Our target is peptidyl-prolyl cis-trans isomerase C.

Target sequence: MALASARHILVSSEESCLDIKQQIEAGTDFADLAKKHSSCPSGAQGGALGEFGPGMMVPEFDAVVFSADVGSVQGPVKTQFGYHLLEVTSRQD

Starting antibody Fv, numbered sequentially along each chain: VH: EVQLVESGGGLIQPGGSLRLSCAASGFTVSKSPMSWVRQAPGKGLEWVSVIDPFGMTLYADSVKGRFTISRDNSKNTLYLQMSSLRAEDTAVYYCARSTRYRLAYWGQGTMVTVSS VL: DIQMTQSPFTLSASVGDRVTITCRASQSISNFLNWYQQKPGKAPKLLIYATDKLESGVPSRFSGSESGTDFTLTISSLQPEDFATYYCQQQLHGPYTFGQGTKVEIK

Nothing here has been made or tested, so every structure and binding effect is a prediction.

## Variant 1

We begin with VH M56→T/VH Y101→F. The methionine, in CDR-H2, rests against target L10, C40 and F81. The tyrosine, in CDR-H3, lies along target G55, V58 and P59 and hydrogen-bonds to D62.

When these mutations are applied, binding should weaken sharply. The antibody has no reliable placement on the target. Threonine shortens a hydrophobic side chain and phenylalanine lacks a hydroxyl, so either could be responsible. We keep the starting design as the parent sequence.

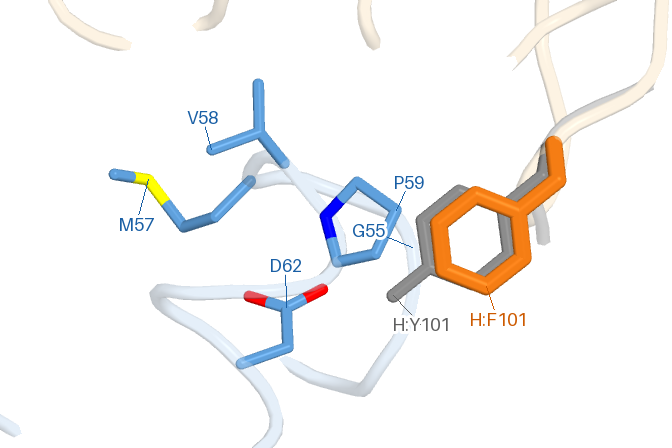
VH Y101→F, laid onto the parent pose near target G55, V58, P59 and D62, with the old side chain gray, the new one orange and the target blue. Throughout, dashed lines are the polar contacts of just the one model drawn; some don't hold up in repeat predictions, and the text doesn't count them.

## Variant 2

Next is VL L92→G, in CDR-L3, where the leucine only grazes target P59.

This variant is predicted to bind far more weakly than the parent sequence, and its position is uncertain. So faint a contact hardly explains that, though glycine may loosen the loop.

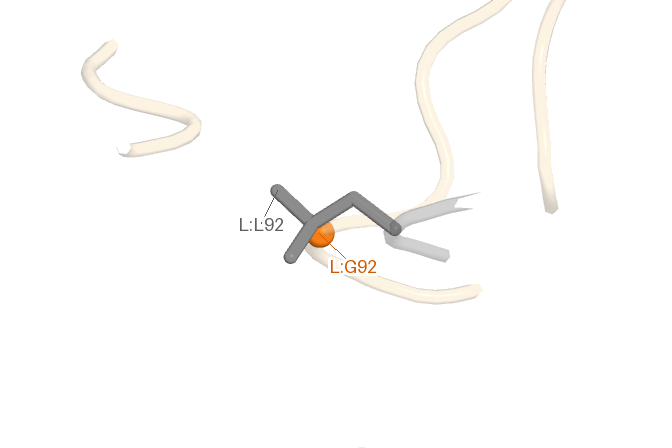
VL L92→G, with no target residue near enough to draw.

## Variant 3

Now consider VH G55→L/VL H93→I. The CDR-H2 glycine brushes target P41, and the CDR-L3 histidine hydrogen-bonds to target E60.

The computed call is a large loss, with no dependable binding mode. Isoleucine cannot make the histidine's hydrogen bond, and leucine may strain a turn suited to glycine, but we cannot separate these effects.

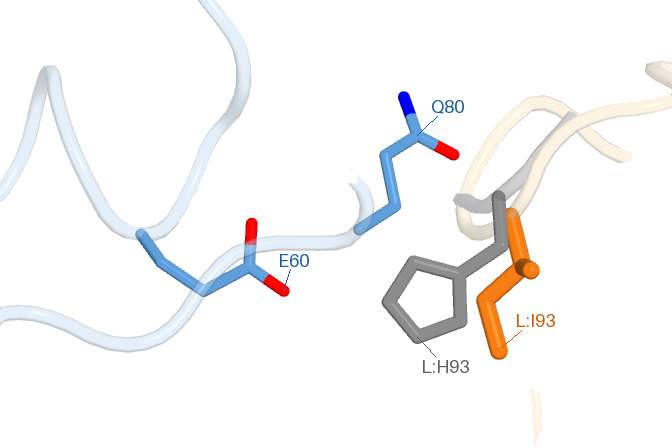
VL H93→I on the parent pose, beside target E60 and Q80.

## Variant 4

VH F54→N replaces a CDR-H2 ring that sits against target L49, F52 and M57.

Against the parent sequence, this variant loses heavily on predicted affinity and finds no settled position. Those target residues form a hydrophobic patch, which a small polar amide probably covers poorly.

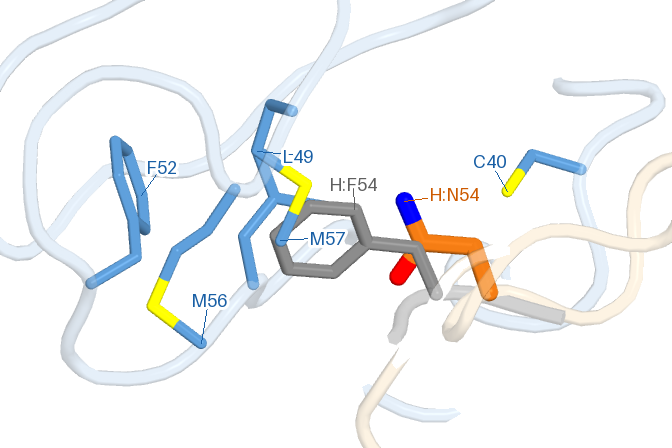
VH F54→N among target L49, F52, M56 and M57.

## Variant 5

In CDR-H1, VH K31→G removes a lysine that makes glancing contact with target M56.

Judged against the parent sequence, the mutation is expected to diminish binding. Glycine keeps that faint touch, so the contacts offer no explanation. Lost charge or added flexibility might matter.

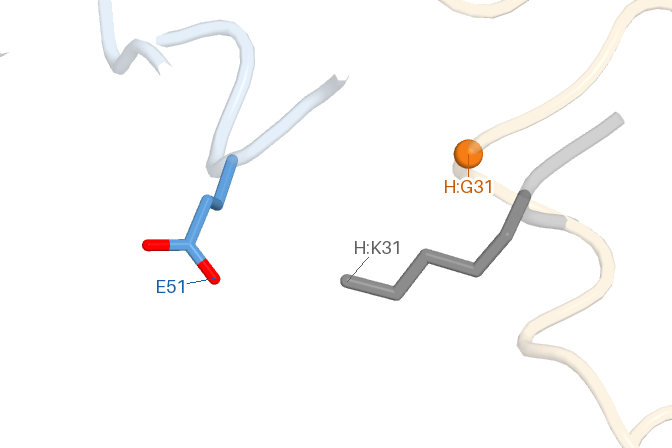
VH K31→G near target E51.

## Variant 6

With VH Y101→F/VL F32→E, we change both rings that meet target P59. The tyrosine also contacts G55, V58 and D62, while the phenylalanine comes from CDR-L1.

The predicted consequence is greatly weakened binding, with no trustworthy pose. Besides the lost hydroxyl, a carboxylate may be unwelcome beside a proline whose neighbors include the acidic E60 and D62.

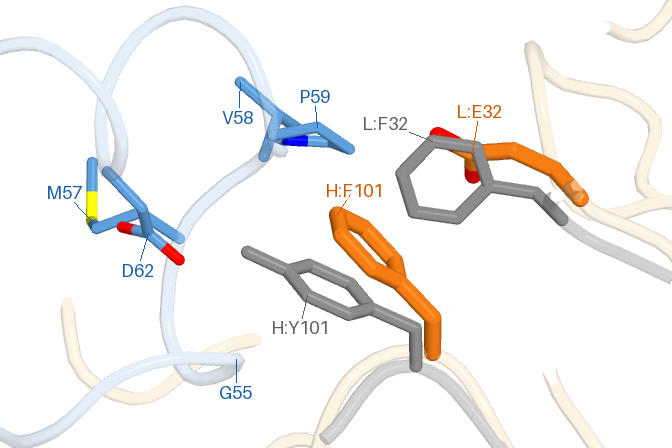
VH Y101→F/VL F32→E on the parent pose, with target G55, V58, P59 and D62.

## Variant 7

VH Y101→R/VL Y96→K exchanges two tyrosines for basic residues. The first covers target G55, V58 and P59 and bonds to D62. The second, in CDR-L3, hydrogen-bonds to target Q80.

With these mutations, binding should fall steeply. The complex is too uncertain to read. Arginine could in principle pair with D62, but flexible, charged chains may be poor substitutes for flat rings here.

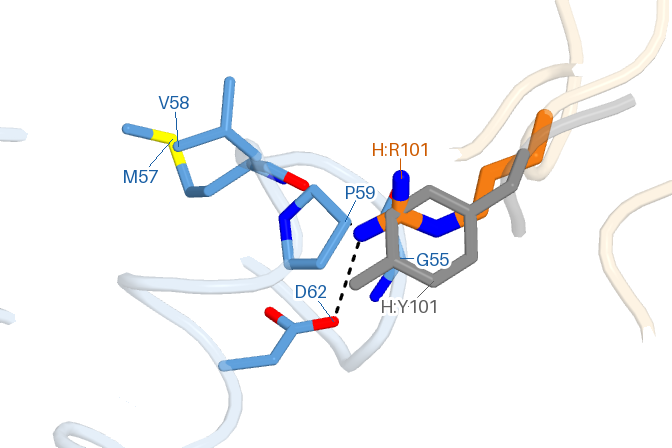
VH Y101→R near target G55, V58, P59 and D62.

## Variant 8

VH Y101→N/VL F32→R returns to the two rings around target P59, including the tyrosine that bonds to D62.

This antibody is modelled as binding much more weakly than the parent sequence, without a clear placement. Proline stacks well against aromatic faces, and removing both may be costly. Neither charge at VL 32 has helped, although each came with a second mutation.

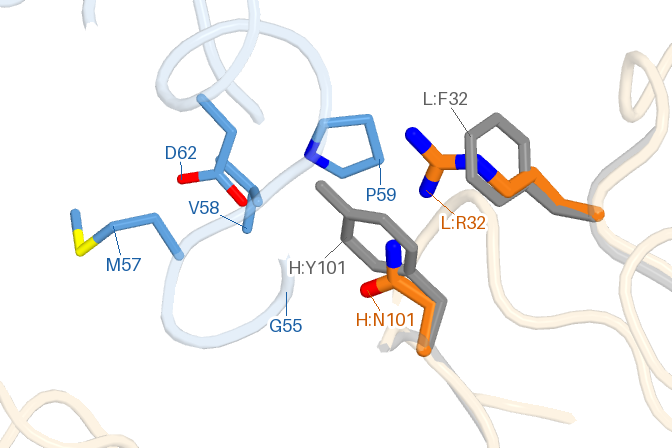
VH Y101→N/VL F32→R on the parent pose, around target V58, P59 and D62.

## Variant 9

Now take VH D52→L/VL L92→G. The CDR-H2 aspartate only skims target M56 and F81, and the VL leucine skims P59.

The computed call is a gain. VH L52 settles against target M57 and F81, while VL G92 stays marginal. Elsewhere, VH M56 loses target L10, and VL Y96 loses its bond to Q80.

The glycine mutation fared badly alone on the same parent, so the benefit probably comes from VH L52, which replaces a charge with a hydrocarbon beside nonpolar residues. Both mutations enter the parent sequence.

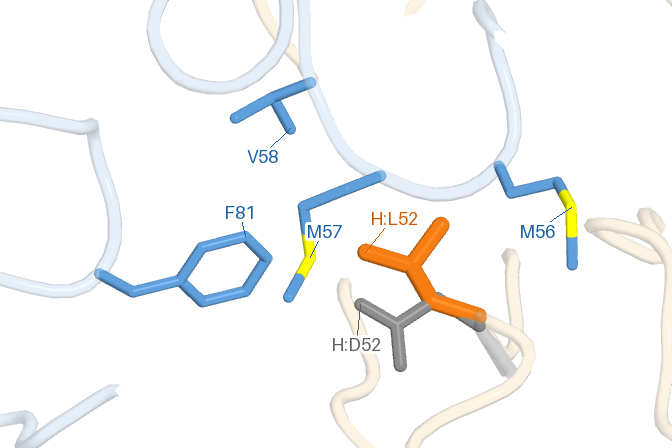
VH D52→L beside target M56, M57, V58 and F81.

## Variant 10

VH M56→L alters a methionine that now lies against target C40, M57 and F81.

Against the parent sequence, this variant wins on predicted affinity. Leucine keeps those partners and restores contact with target L10. VH Y101 loses some packing against D62 but retains the hydrogen bond. A branched, less flexible hydrophobic side chain seems to fit this site more snugly, and we carry it forward.

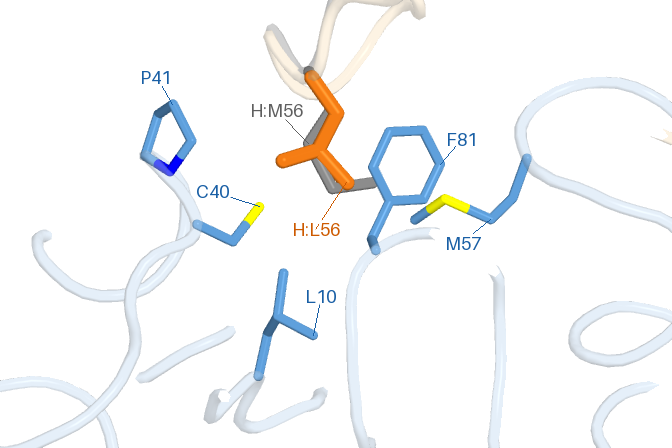
VH M56→L among target L10, C40, M57 and F81.

## Variant 11

VH P53→I/VH F54→R changes adjacent CDR-H2 residues. The proline contacts target M56, and the phenylalanine contacts target L49, F52 and M57.

Relative to the parent sequence, the pair is expected to diminish binding severely. No convincing pose emerges. Arginine brings charge to the patch where asparagine also fared poorly, and losing proline may reshape the loop.

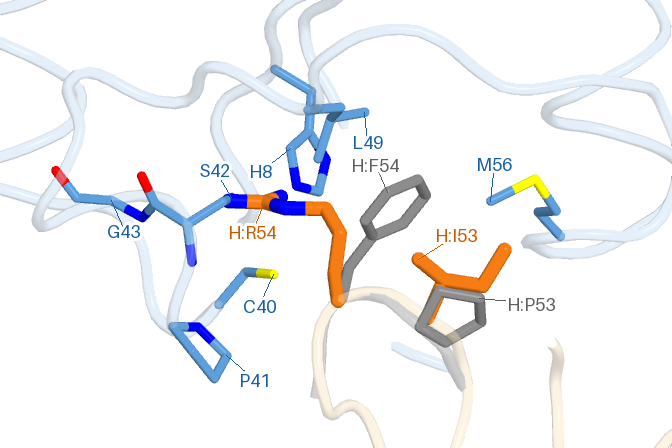
VH P53→I/VH F54→R on the parent pose, near target C40, P41, L49 and M56.

## Variant 12

Next comes VH L56→R/VH Y101→R. The leucine nestles among target L10, C40, M57 and F81. The tyrosine covers target G55, V58 and P59, and now hydrogen-bonds to the G55 and V58 backbone as well as to D62.

The predicted consequence is much weaker binding, and the antibody's position is unresolved. Burying charge at VH 56 is probably expensive, as is giving up the tyrosine.

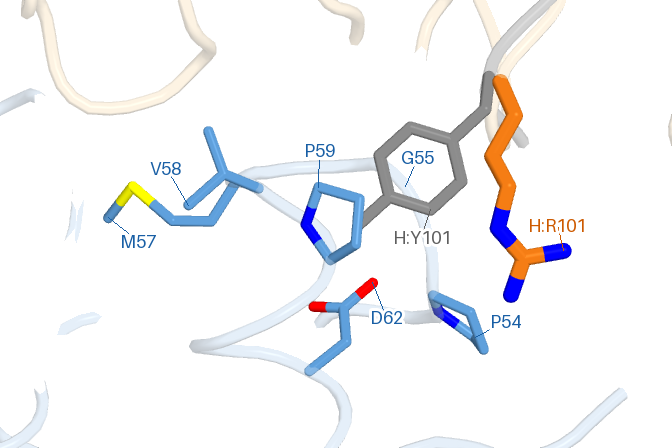
VH Y101→R on the parent pose, beside target G55, V58, P59 and D62.

## Variant 13

VH P53→M/VH Y101→I replaces the proline against target M56 and the tyrosine spanning target G55, V58, P59 and D62.

When we apply these, binding should weaken greatly. Methionine reaches target F52, M56 and M57, but its neighbors give up contacts: VH L52 and L56 lose M57, and VH F54 loses F52. Isoleucine touches only target G55, without the hydrogen bonds. Crowding in CDR-H2 and lost coverage by CDR-H3 could both contribute.

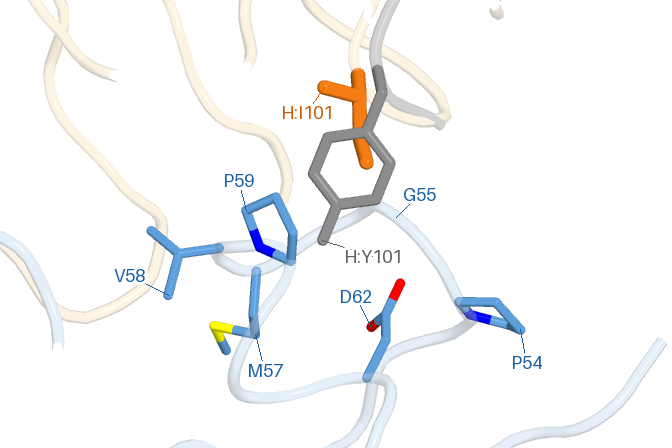
VH Y101→I near target G55, V58, P59 and D62.

## Variant 14

Here we have VH Y101→F alone, removing the hydroxyl from the residue that bonds to target D62 and the G55 and V58 backbone.

This variant is predicted to bind more weakly than the parent sequence. The ring still lies against target G55, V58, P59 and D62, but the hydrogen bonds disappear. With the packing preserved, we can reasonably infer that the hydroxyl itself contributes.

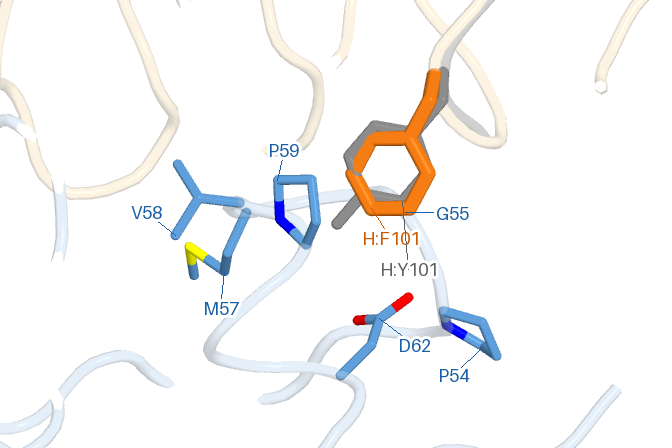
VH Y101→F against target G55, V58, P59 and D62.

## Variant 15

VH P33→W/VH Y101→F pairs that hydroxyl removal, beside target D62, with a change to the CDR-H1 proline resting on target M56.

The computed call is a large loss. Tryptophan hydrogen-bonds to the target M56 backbone and contacts V58, while VH F101 has no lasting contact. VH F54 trades target F52 for F61, VH R100 meets P59, and VL Y96 regains Q80. VH L52 and P53 lose target M57 and M56, respectively.

This is a bigger setback than phenylalanine alone, suggesting that the bulky indole displaces the interface despite its new contacts.

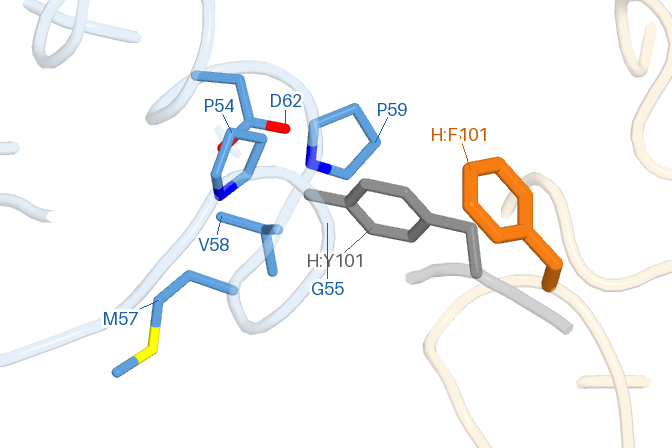
VH Y101→F with target G55, V58, P59 and D62.

## Variant 16

VH L52→Y/VL G94→L enlarges two residues. The leucine contacts target M57 and F81, and the CDR-L3 glycine makes a backbone hydrogen bond to target Q80.

Against the parent sequence, this variant loses badly on predicted affinity. Tyrosine adds target V58, and VL L94 meets F81 but loses the Q80 bond. VH L58 comes away from target Q80 and F81, while VH Y101 gains packing against D62 and loses its V58 backbone bond. Added bulk at either position may push the target's Q80–F81 loop out of register.

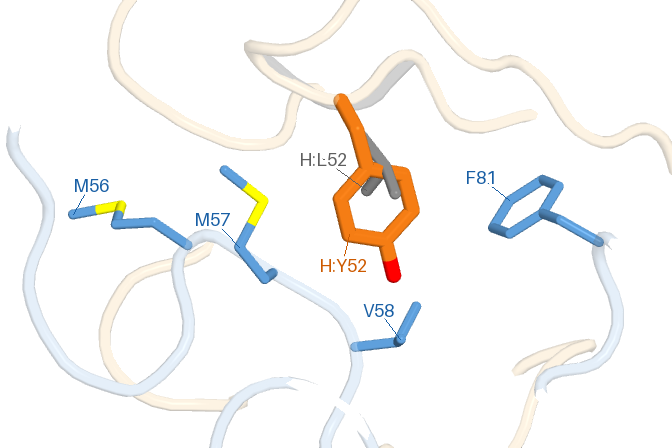
VH L52→Y beside target M56, M57, V58 and F81.

## Variant 17

With VH F54→Y/VH L56→P, we change the ring against target L49, F52 and M57, and the leucine against target L10, C40, M57 and F81.

Compared with the parent sequence, these mutations are expected to reduce binding drastically, leaving no credible pose. Proline shortens the side chain and constrains the backbone, while tyrosine brings a hydroxyl to a nonpolar patch. Either might be the cause.

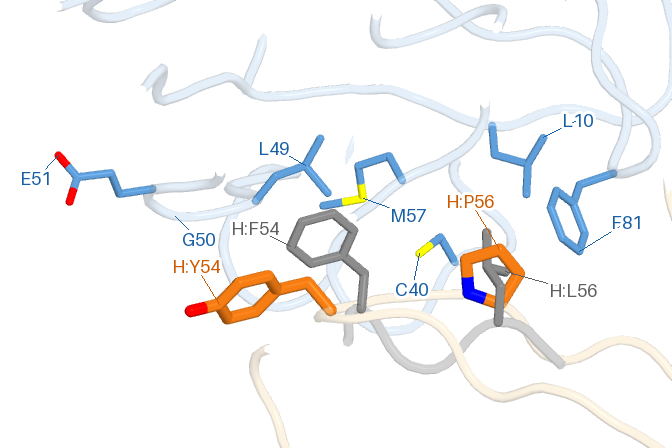
VH F54→Y/VH L56→P near target L10, C40, L49, M57 and F81.

## Variant 18

VH T57→I/VL S30→G changes a CDR-H2 threonine that grazes target F81 and a CDR-L1 serine with no persistent target contact.

The predicted consequence is strengthened binding. Isoleucine still only brushes F81, and glycine stays off the target. VH Y101 gains packing against target D62 but loses both its packing and its backbone bond with V58. These contacts do not explain the gain, and we cannot credit either mutation separately. Both join the parent sequence.

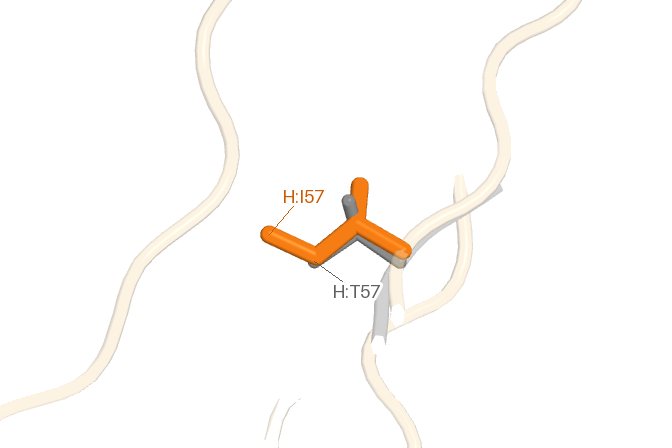
VH T57→I, with no target residue close enough to show.

## What the target wants

The best design overall carries VH D52→L/VH M56→L/VH T57→I/VL S30→G/VL L92→G. It is predicted to bind far better than the start, with a confidently modelled interface.

Its sequence is: VH: EVQLVESGGGLIQPGGSLRLSCAASGFTVSKSPMSWVRQAPGKGLEWVSVILPFGLILYADSVKGRFTISRDNSKNTLYLQMSSLRAEDTAVYYCARSTRYRLAYWGQGTMVTVSS VL: DIQMTQSPFTLSASVGDRVTITCRASQSIGNFLNWYQQKPGKAPKLLIYATDKLESGVPSRFSGSESGTDFTLTISSLQPEDFATYYCQQQGHGPYTFGQGTKVEIK

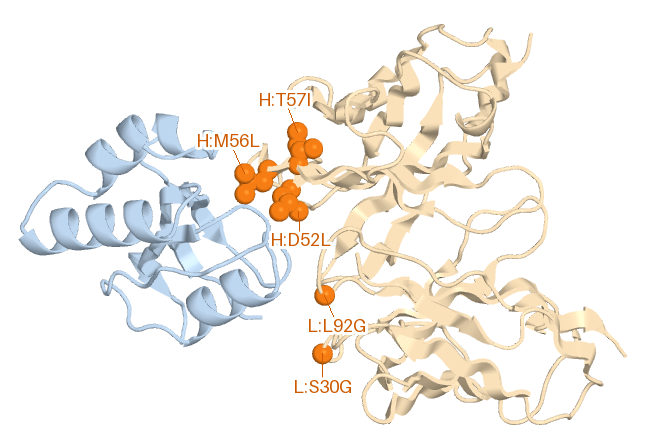
The whole final complex, with the target pale blue, the antibody pale orange and side chains that differ from the start as orange spheres.

The predictions favor a hydrophobic CDR-H2 with closely fitted side chains. That means leucine at VH 52 against target M57 and F81, phenylalanine at VH 54 over target L49, F52, M56 and M57, and leucine at VH 56 among target L10, C40, M57 and F81. VH L58 adds contact with target Q80 and F81, and the compact prolines at VH 33 and 53 rest on target M56.

They also favor tyrosine at VH 101, whose ring covers target G55 and P59 and which hydrogen-bonds to D62 and the G55 backbone. On the light chain, the VL F32 ring meets target P59, VL H93 lies against Q80, and VL G94 bonds to Q80 through its backbone.

The predictions argue against polar or charged residues on the hydrophobic patches, removal of the VH Y101 hydroxyl or the VH K31 side chain, and extra bulk at VH 33, 52 or 53 or VL 94. Much of that evidence comes from paired mutations, so the single positions are less certain. Still, the bulkier residues there that made new contacts did so in variants that lost others, which points to hydrophobic side chains sized to leave their neighbors in place.